Q: What chemical problem does this site pose?

A: The target, a DUF3791 domain-containing protein from Campylobacter sp., presents a largely helical surface that mixes hydrophobic and charged side chains. A binder must cover the greasy parts without leaving polar groups buried and unpaired. All structures and binding effects here are computed estimates awaiting experimental confirmation.

Q: The target sequence is MPLLLKLNFDIISLSFKMRKTMDEKISFCIFCIENTARSLGISGTKMYDKLEKSGLIDDYIFAHYDTLHTQSKEYIINDIKNALEAKGVR

The starting nanobody, numbered sequentially, is EVQLVESGGGLVQPGGSLRLSCAASDYTGSIVYMGWYRQAPGKGREFVAAIFGNGPPLYADSVKGRFTISRDNSKNTVYLQMNSLRAEDTAVYYCAARVWGESGKRYWGQGTQVTVSS

Predicted starting complex, target first:
């Protein structure tokens, strides 16, 4: 399997504990924030503040965990950026 | 490195209460997550409760309504108020923390024993 991808593999490894536990959702949320922050060249703290302010931690990342955590890193990053733009967040 | 110091464990009767504390020392980064896990003998470590960012507290279903996690104004100390304790709550309770930019690294305290027994 090509890289399956180190980051996709990391998502799969975290999900292997599995069972949609809160620990898995928190870990996935941190993964989303850190990778989107890295893509935008901003700190994790600032990325968290943007997502929390827009409601996207609860209403998007946690609410759609079952679907999102199976997607590629690139899909997730782009989807979060699109969601922030849809909310009009700076 | 983040260092975590737990306190407050002990022996308590069923139906009793305990309050755990975990103080973090962090000289290198911003703590994004502080929480509690527990491990009973012969079992895996399981999630109990956490505070993630500025959001509302998060709980495992097995402790909802009985345990309350809170954080002090400095955000470097968390507490776990455990009420209505049962024998199945007997475990070593570990404080955990995560820091932005450390790619999934989780810091653990040494653990504090909670024993619920007549």

What happens with phenylalanine 52 to leucine in CDR2 and tryptophan 100 to phenylalanine in CDR3?

A: Predicted affinity is about unchanged, so the starting design remains the parent, the best so far. Leu52 keeps the target's Cys29 and Ile30 but gives up Ile26 and Phe62, and trades packing on Tyr48 for a backbone hydrogen bond. Phe100 also loses the target's Tyr48. Both remain hydrophobic, which may soften these losses.

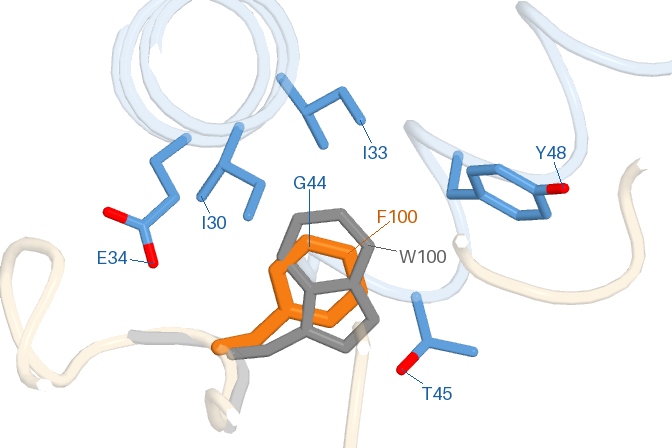
Tryptophan 100 to phenylalanine near target Ile33 and Tyr48, with the old side chain gray, the new orange and target residues blue. These views use one predicted model apiece and draw its polar contacts as dashes; a bond that most other predictions lack is treated as absent in the text.

Q: What about phenylalanine 52 to glutamine with serine 103 to lysine in CDR3?

A: Predicted affinity is far lower, and no reliable binding arrangement emerges. A polar amide may suit Phe52's hydrophobic patch poorly, but the lysine, replacing a serine whose backbone bonds to target Glu34, could also be responsible.

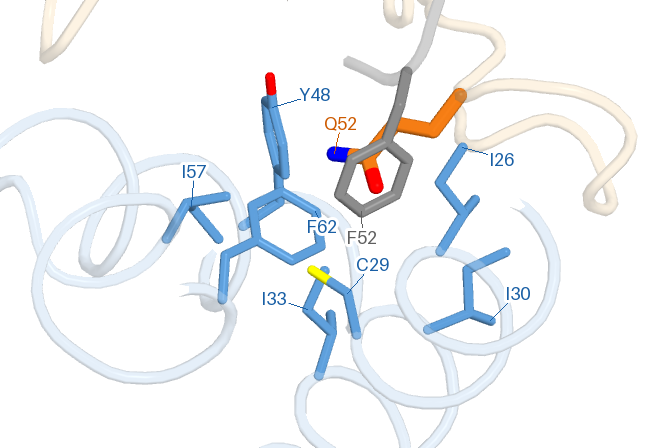
Phenylalanine 52 to glutamine near target Ile26, Ile30 and Phe62.

Q: And glycine 104 to arginine in CDR3?

A: No real change in affinity is expected, and the parent stays. Glycine grazes the target's Glu34, while arginine merely brushes Phe31 and finds no salt bridge.

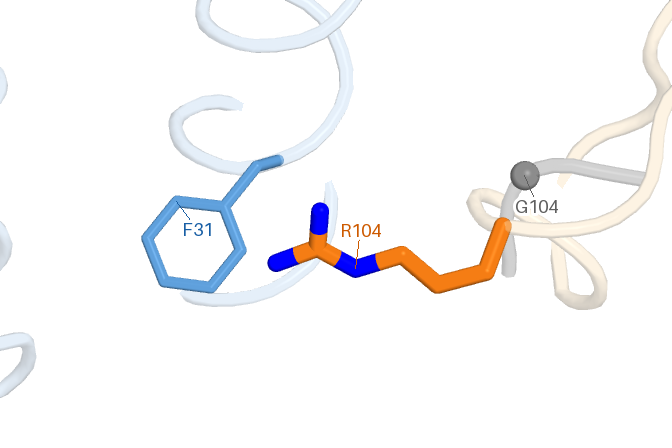
Glycine 104 to arginine beside target Phe31.

Q: How do glycine 53 to histidine in CDR2 and glycine 101 to asparagine in CDR3 fare?

A: The pair is expected to enhance affinity, making this the new parent. Where glycine only skims the target's Tyr48, His53 rests against Thr45 and Tyr48 and hydrogen-bonds to Asp49. Asn101 retains the backbone bond to target Glu34 and adds a hydrogen bond to Arg38. Either added side chain could supply the gain.

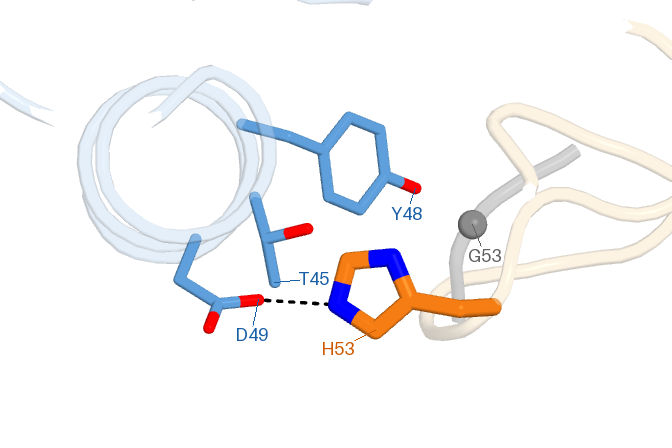
Glycine 53 to histidine near target Thr45, Tyr48 and Asp49.

Q: What of alanine 50 to serine with glycine 55 to leucine, both in CDR2?

A: Predicted affinity is much lower, with no trustworthy model of the complex. The original residues lie lightly against the target, Ala50 at Ile26 and Gly55 at Tyr48 and Glu52. Leucine might crowd the loop, though serine's share cannot be separated.

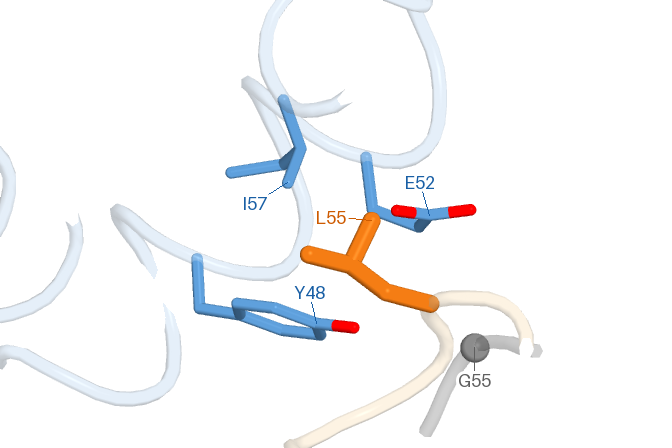
Glycine 55 to leucine, overlaid on the parent's pose, near target Tyr48 and Glu52.

Q: And asparagine 101 to leucine?

A: This is expected to reduce affinity. Leucine keeps the backbone bond to target Glu34 and leans on that residue, but cannot hydrogen-bond to Arg38. The binder's His53 also loses target Thr45 and Asp49. These charged surroundings probably suit an amide better.

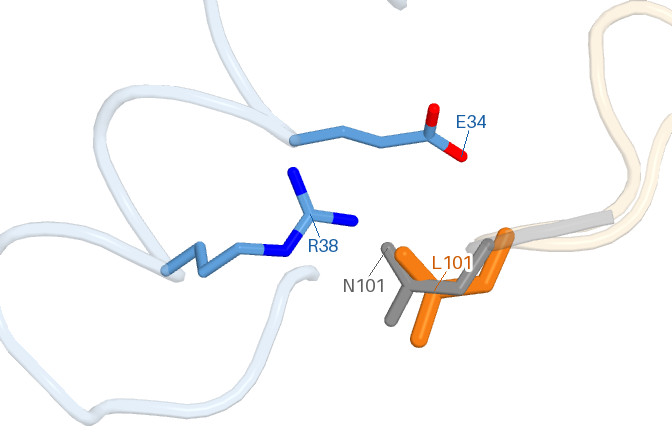
Asparagine 101 to leucine between target Glu34 and Arg38.

Q: What do serine 30 to glutamate and tyrosine 33 to valine do in CDR1?

A: Predicted affinity is higher, and both carry forward. The longer Glu30 hydrogen-bonds to target Thr45, which serine hardly reaches. Val33 largely gives up tyrosine's packing on target Ile26 and Ile30, while the binder's Arg98 gains a salt bridge to target Asp23. The smaller residue may let its neighbours settle.

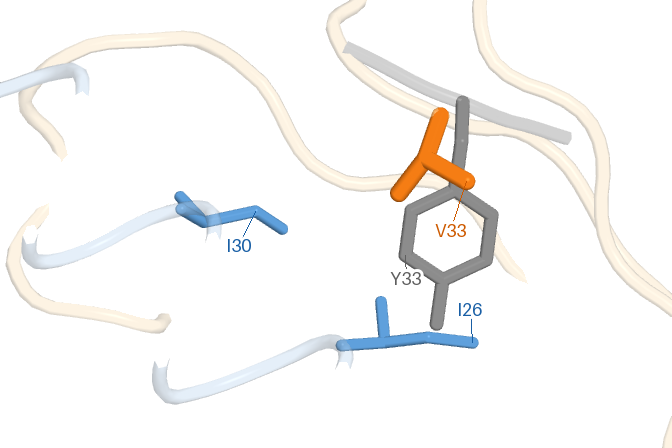
Tyrosine 33 to valine beside target Ile26 and Ile30.

Q: How about phenylalanine 52 to leucine with arginine 98 to tyrosine in CDR3?

A: Together they are expected to reduce affinity. Tyr98 still contacts the target's Ser27 and Ile30 but lacks the charge to pair with Asp23. Leu52 loses packing on target Ile30 and Tyr48 while gaining Cys29. Leucine is tolerated in an earlier design, so the missing charge is a plausible cause, though not isolated.

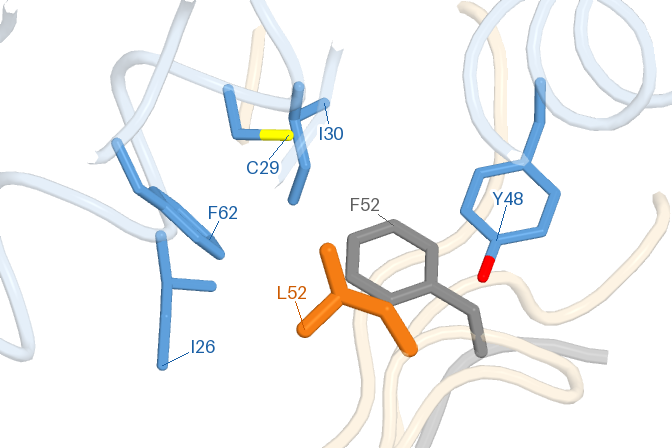
Phenylalanine 52 to leucine near target Ile26, Cys29 and Tyr48.

Q: And valine 99 to histidine in CDR3?

A: Predicted affinity holds steady, so valine stays. Valine grazes target Glu34 and histidine grazes Ile30, suggesting a peripheral position.

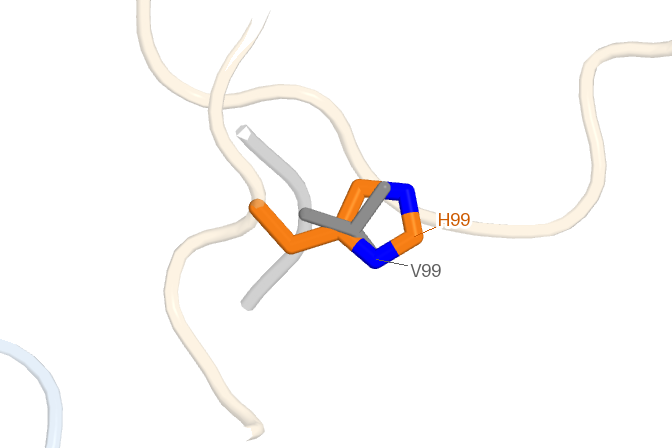
Valine 99 to histidine, with no target residue near enough to draw.

Q: What follows from glutamate 30 to threonine?

A: Affinity is expected to stay about level, and the parent is retained. The shorter threonine loses the hydrogen bond to target Thr45, which therefore seems to contribute little.

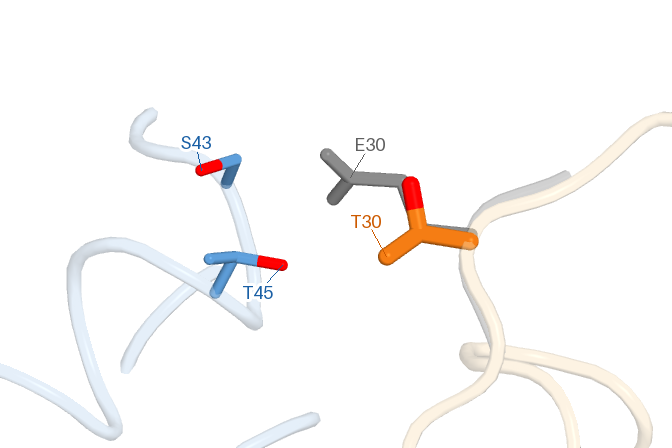
Glutamate 30 to threonine near target Ser43 and Thr45.

Q: And valine 32 to alanine in CDR1?

A: This is expected to enhance affinity and becomes the parent. Alanine drops valine's contact with target Ile30, so the benefit appears indirect. The backbones of binder Glu102 and Ser103 now bond to target Glu34, and binder Arg106 bonds to target Ser27, although Asn101 loses target Arg38. Less bulk may let CDR3 seat better.

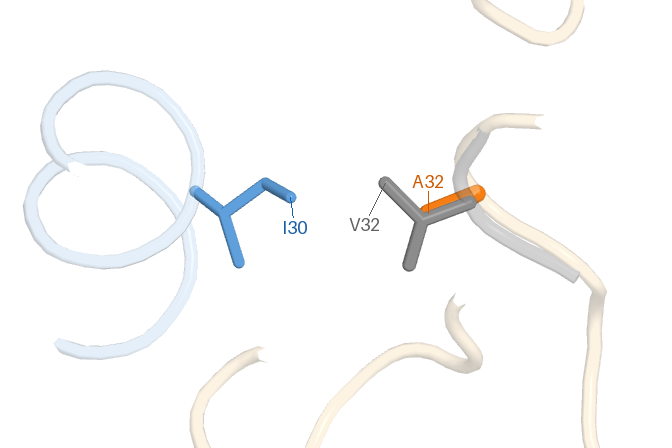
Valine 32 to alanine beside target Ile30.

Q: What about glycine 55 to alanine alone?

A: Predicted affinity is lower. Like glycine, alanine only skims the target near Tyr48, yet the three CDR3 bonds just gained disappear. The loop may need glycine's small size or backbone freedom, which would also fit the design containing Leu55.

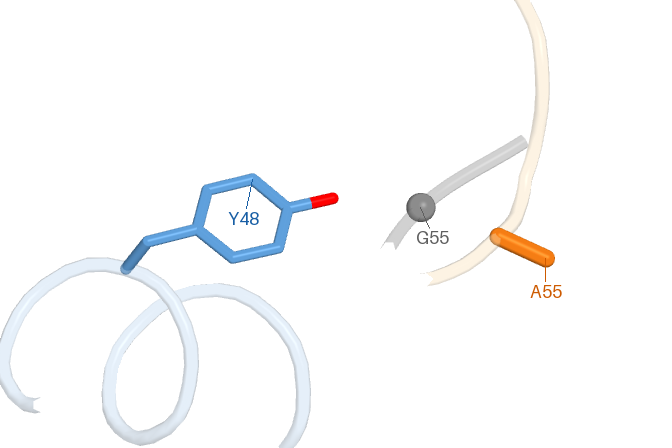
Glycine 55 to alanine beside target Tyr48.

Q: How do asparagine 101 to aspartate and serine 103 to asparagine fare?

A: They are expected to reduce affinity. Both positions lose their backbone bonds to target Glu34, as does binder Glu102, despite its new salt bridge to target Lys73. Aspartate may be repelled by Glu34, but either substitution could disturb the loop.

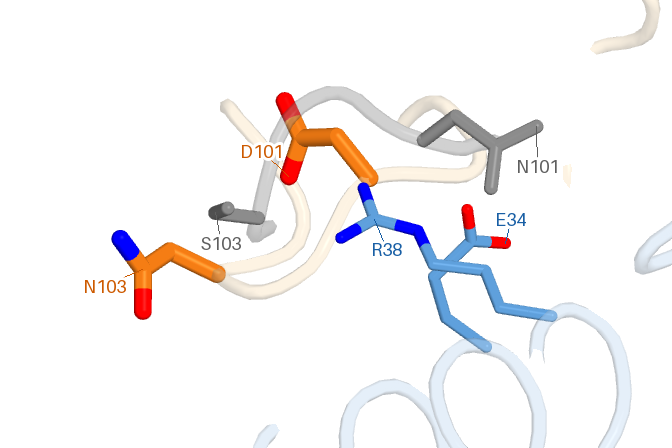
Asparagine 101 to aspartate and serine 103 to asparagine near target Glu34 and Arg38.

Q: And phenylalanine 52 to tyrosine?

A: Lower affinity is predicted. Tyrosine hydrogen-bonds to the backbone of target Ile26 and keeps Cys29 and Tyr48, but no longer packs against Ile26 or Ile30. The new bond apparently fails to repay that lost hydrophobic contact.

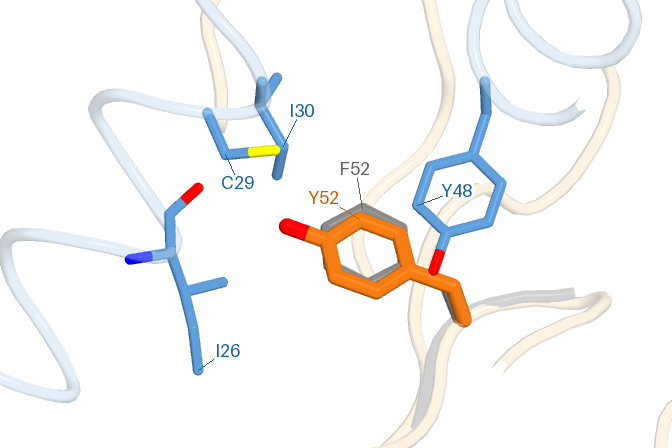
Phenylalanine 52 to tyrosine near target Ile26, Cys29, Ile30 and Tyr48.

Q: What about glutamate 30 to tyrosine with arginine 98 to tryptophan?

A: Predicted affinity is lower. Tyr30 loses the bond to target Thr45. Trp98 lies against the target's Ile26 and Ile30 but forfeits the Asp23 salt bridge and Ser27 hydrogen bond. Since Thr30 loses the same Thr45 bond without penalty, removing arginine is the likelier cause.

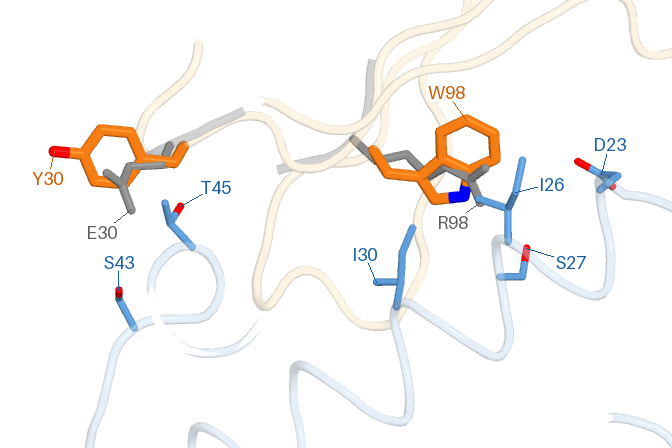
Arginine 98 to tryptophan and glutamate 30 to tyrosine near target Asp23, Ser27 and Thr45.

Q: And tryptophan 100 to phenylalanine by itself?

A: It is expected to reduce affinity. Tryptophan spans the target's Ile30, Ile33, Glu34, Gly44, Thr45 and Tyr48 and hydrogen-bonds to Thr45. The smaller ring, lacking a donor, keeps only Ile30, Ile33 and Gly44. The first design may tolerate this substitution because the starting tryptophan has no such bond to lose.

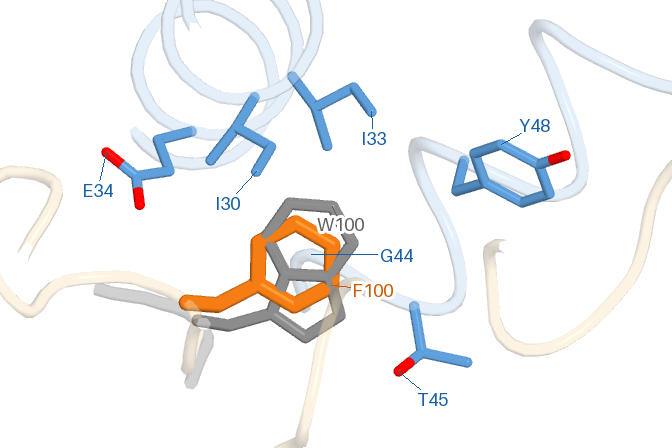
Tryptophan 100 to phenylalanine near target Ile33, Gly44, Thr45 and Tyr48.

Q: What does serine 103 to glycine do?

A: Predicted affinity is essentially the same, and serine stays. The bond to target Glu34 comes from the backbone, so it survives without a side chain.

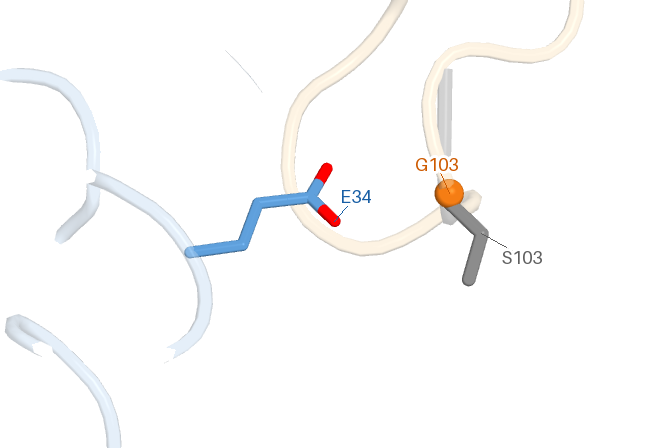
Serine 103 to glycine beside target Glu34.

Q: And proline 56 to valine in CDR2?

A: This is expected to reduce affinity. Valine presses on target Glu52, which proline only brushes, and binder Asn54 gains hydrogen bonds, but Phe52 loses target Ile26 and Cys29. Proline's rigidity may hold that ring in place.

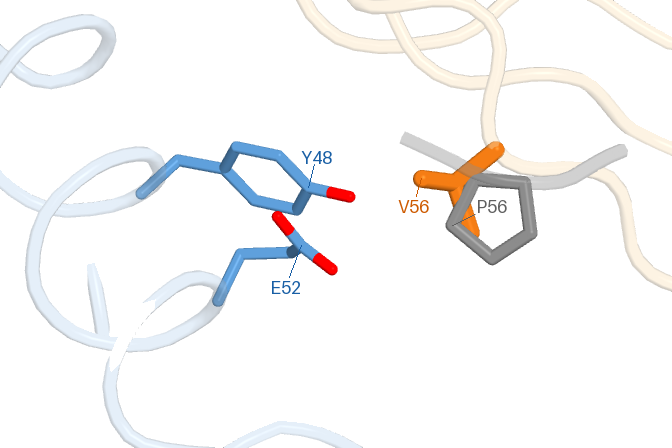
Proline 56 to valine near target Tyr48 and Glu52.

Q: Which design comes out best?

A: The one that adds Ala32 to Glu30, Val33, His53 and Asn101. Its predicted affinity is far higher than the starting nanobody's, and its interface is modelled with confidence.

Its sequence is EVQLVESGGGLVQPGGSLRLSCAASDYTGEIAVMGWYRQAPGKGREFVAAIFHNGPPLYADSVKGRFTISRDNSKNTVYLQMNSLRAEDTAVYYCAARVWNESGKRYWGQGTQVTVSS

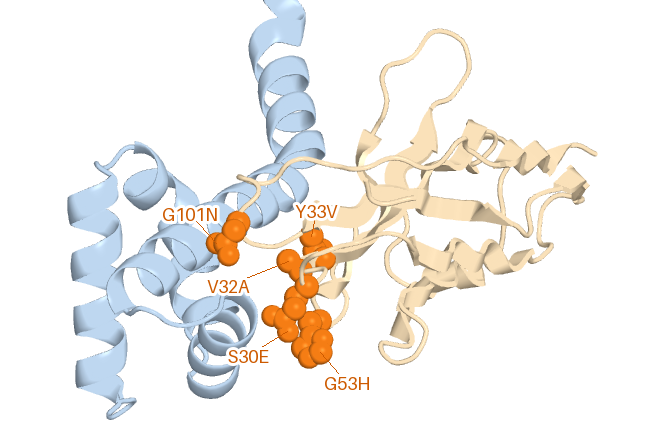
The final complex, with the target pale blue, the binder pale orange and changed side chains as orange spheres.

Q: What does this target want from a binder?

A: The predictions favor hydrophobic packing bordered by polar anchors. Binder Phe52 and Trp100 cover the target's surface around Ile26, Ile30, Ile33 and Tyr48, while framework Phe47 and CDR2 Leu58 cover Met22 and Ile26. Binder Arg98 and Arg106 pair with target Asp23 and Ser27, with framework Tyr37 also bonding to Asp23. The backbone of binder residues 101 to 103 holds target Glu34, and His53 rests on target Thr45.

They also favor small residues at binder positions 32 and 33, a neutral amide at 101, and keeping Gly55 and Pro56. They weigh against polar groups at 52, aromatics in place of Arg98 and a smaller ring at 100, while positions 30, 99 and 104 appear more forgiving.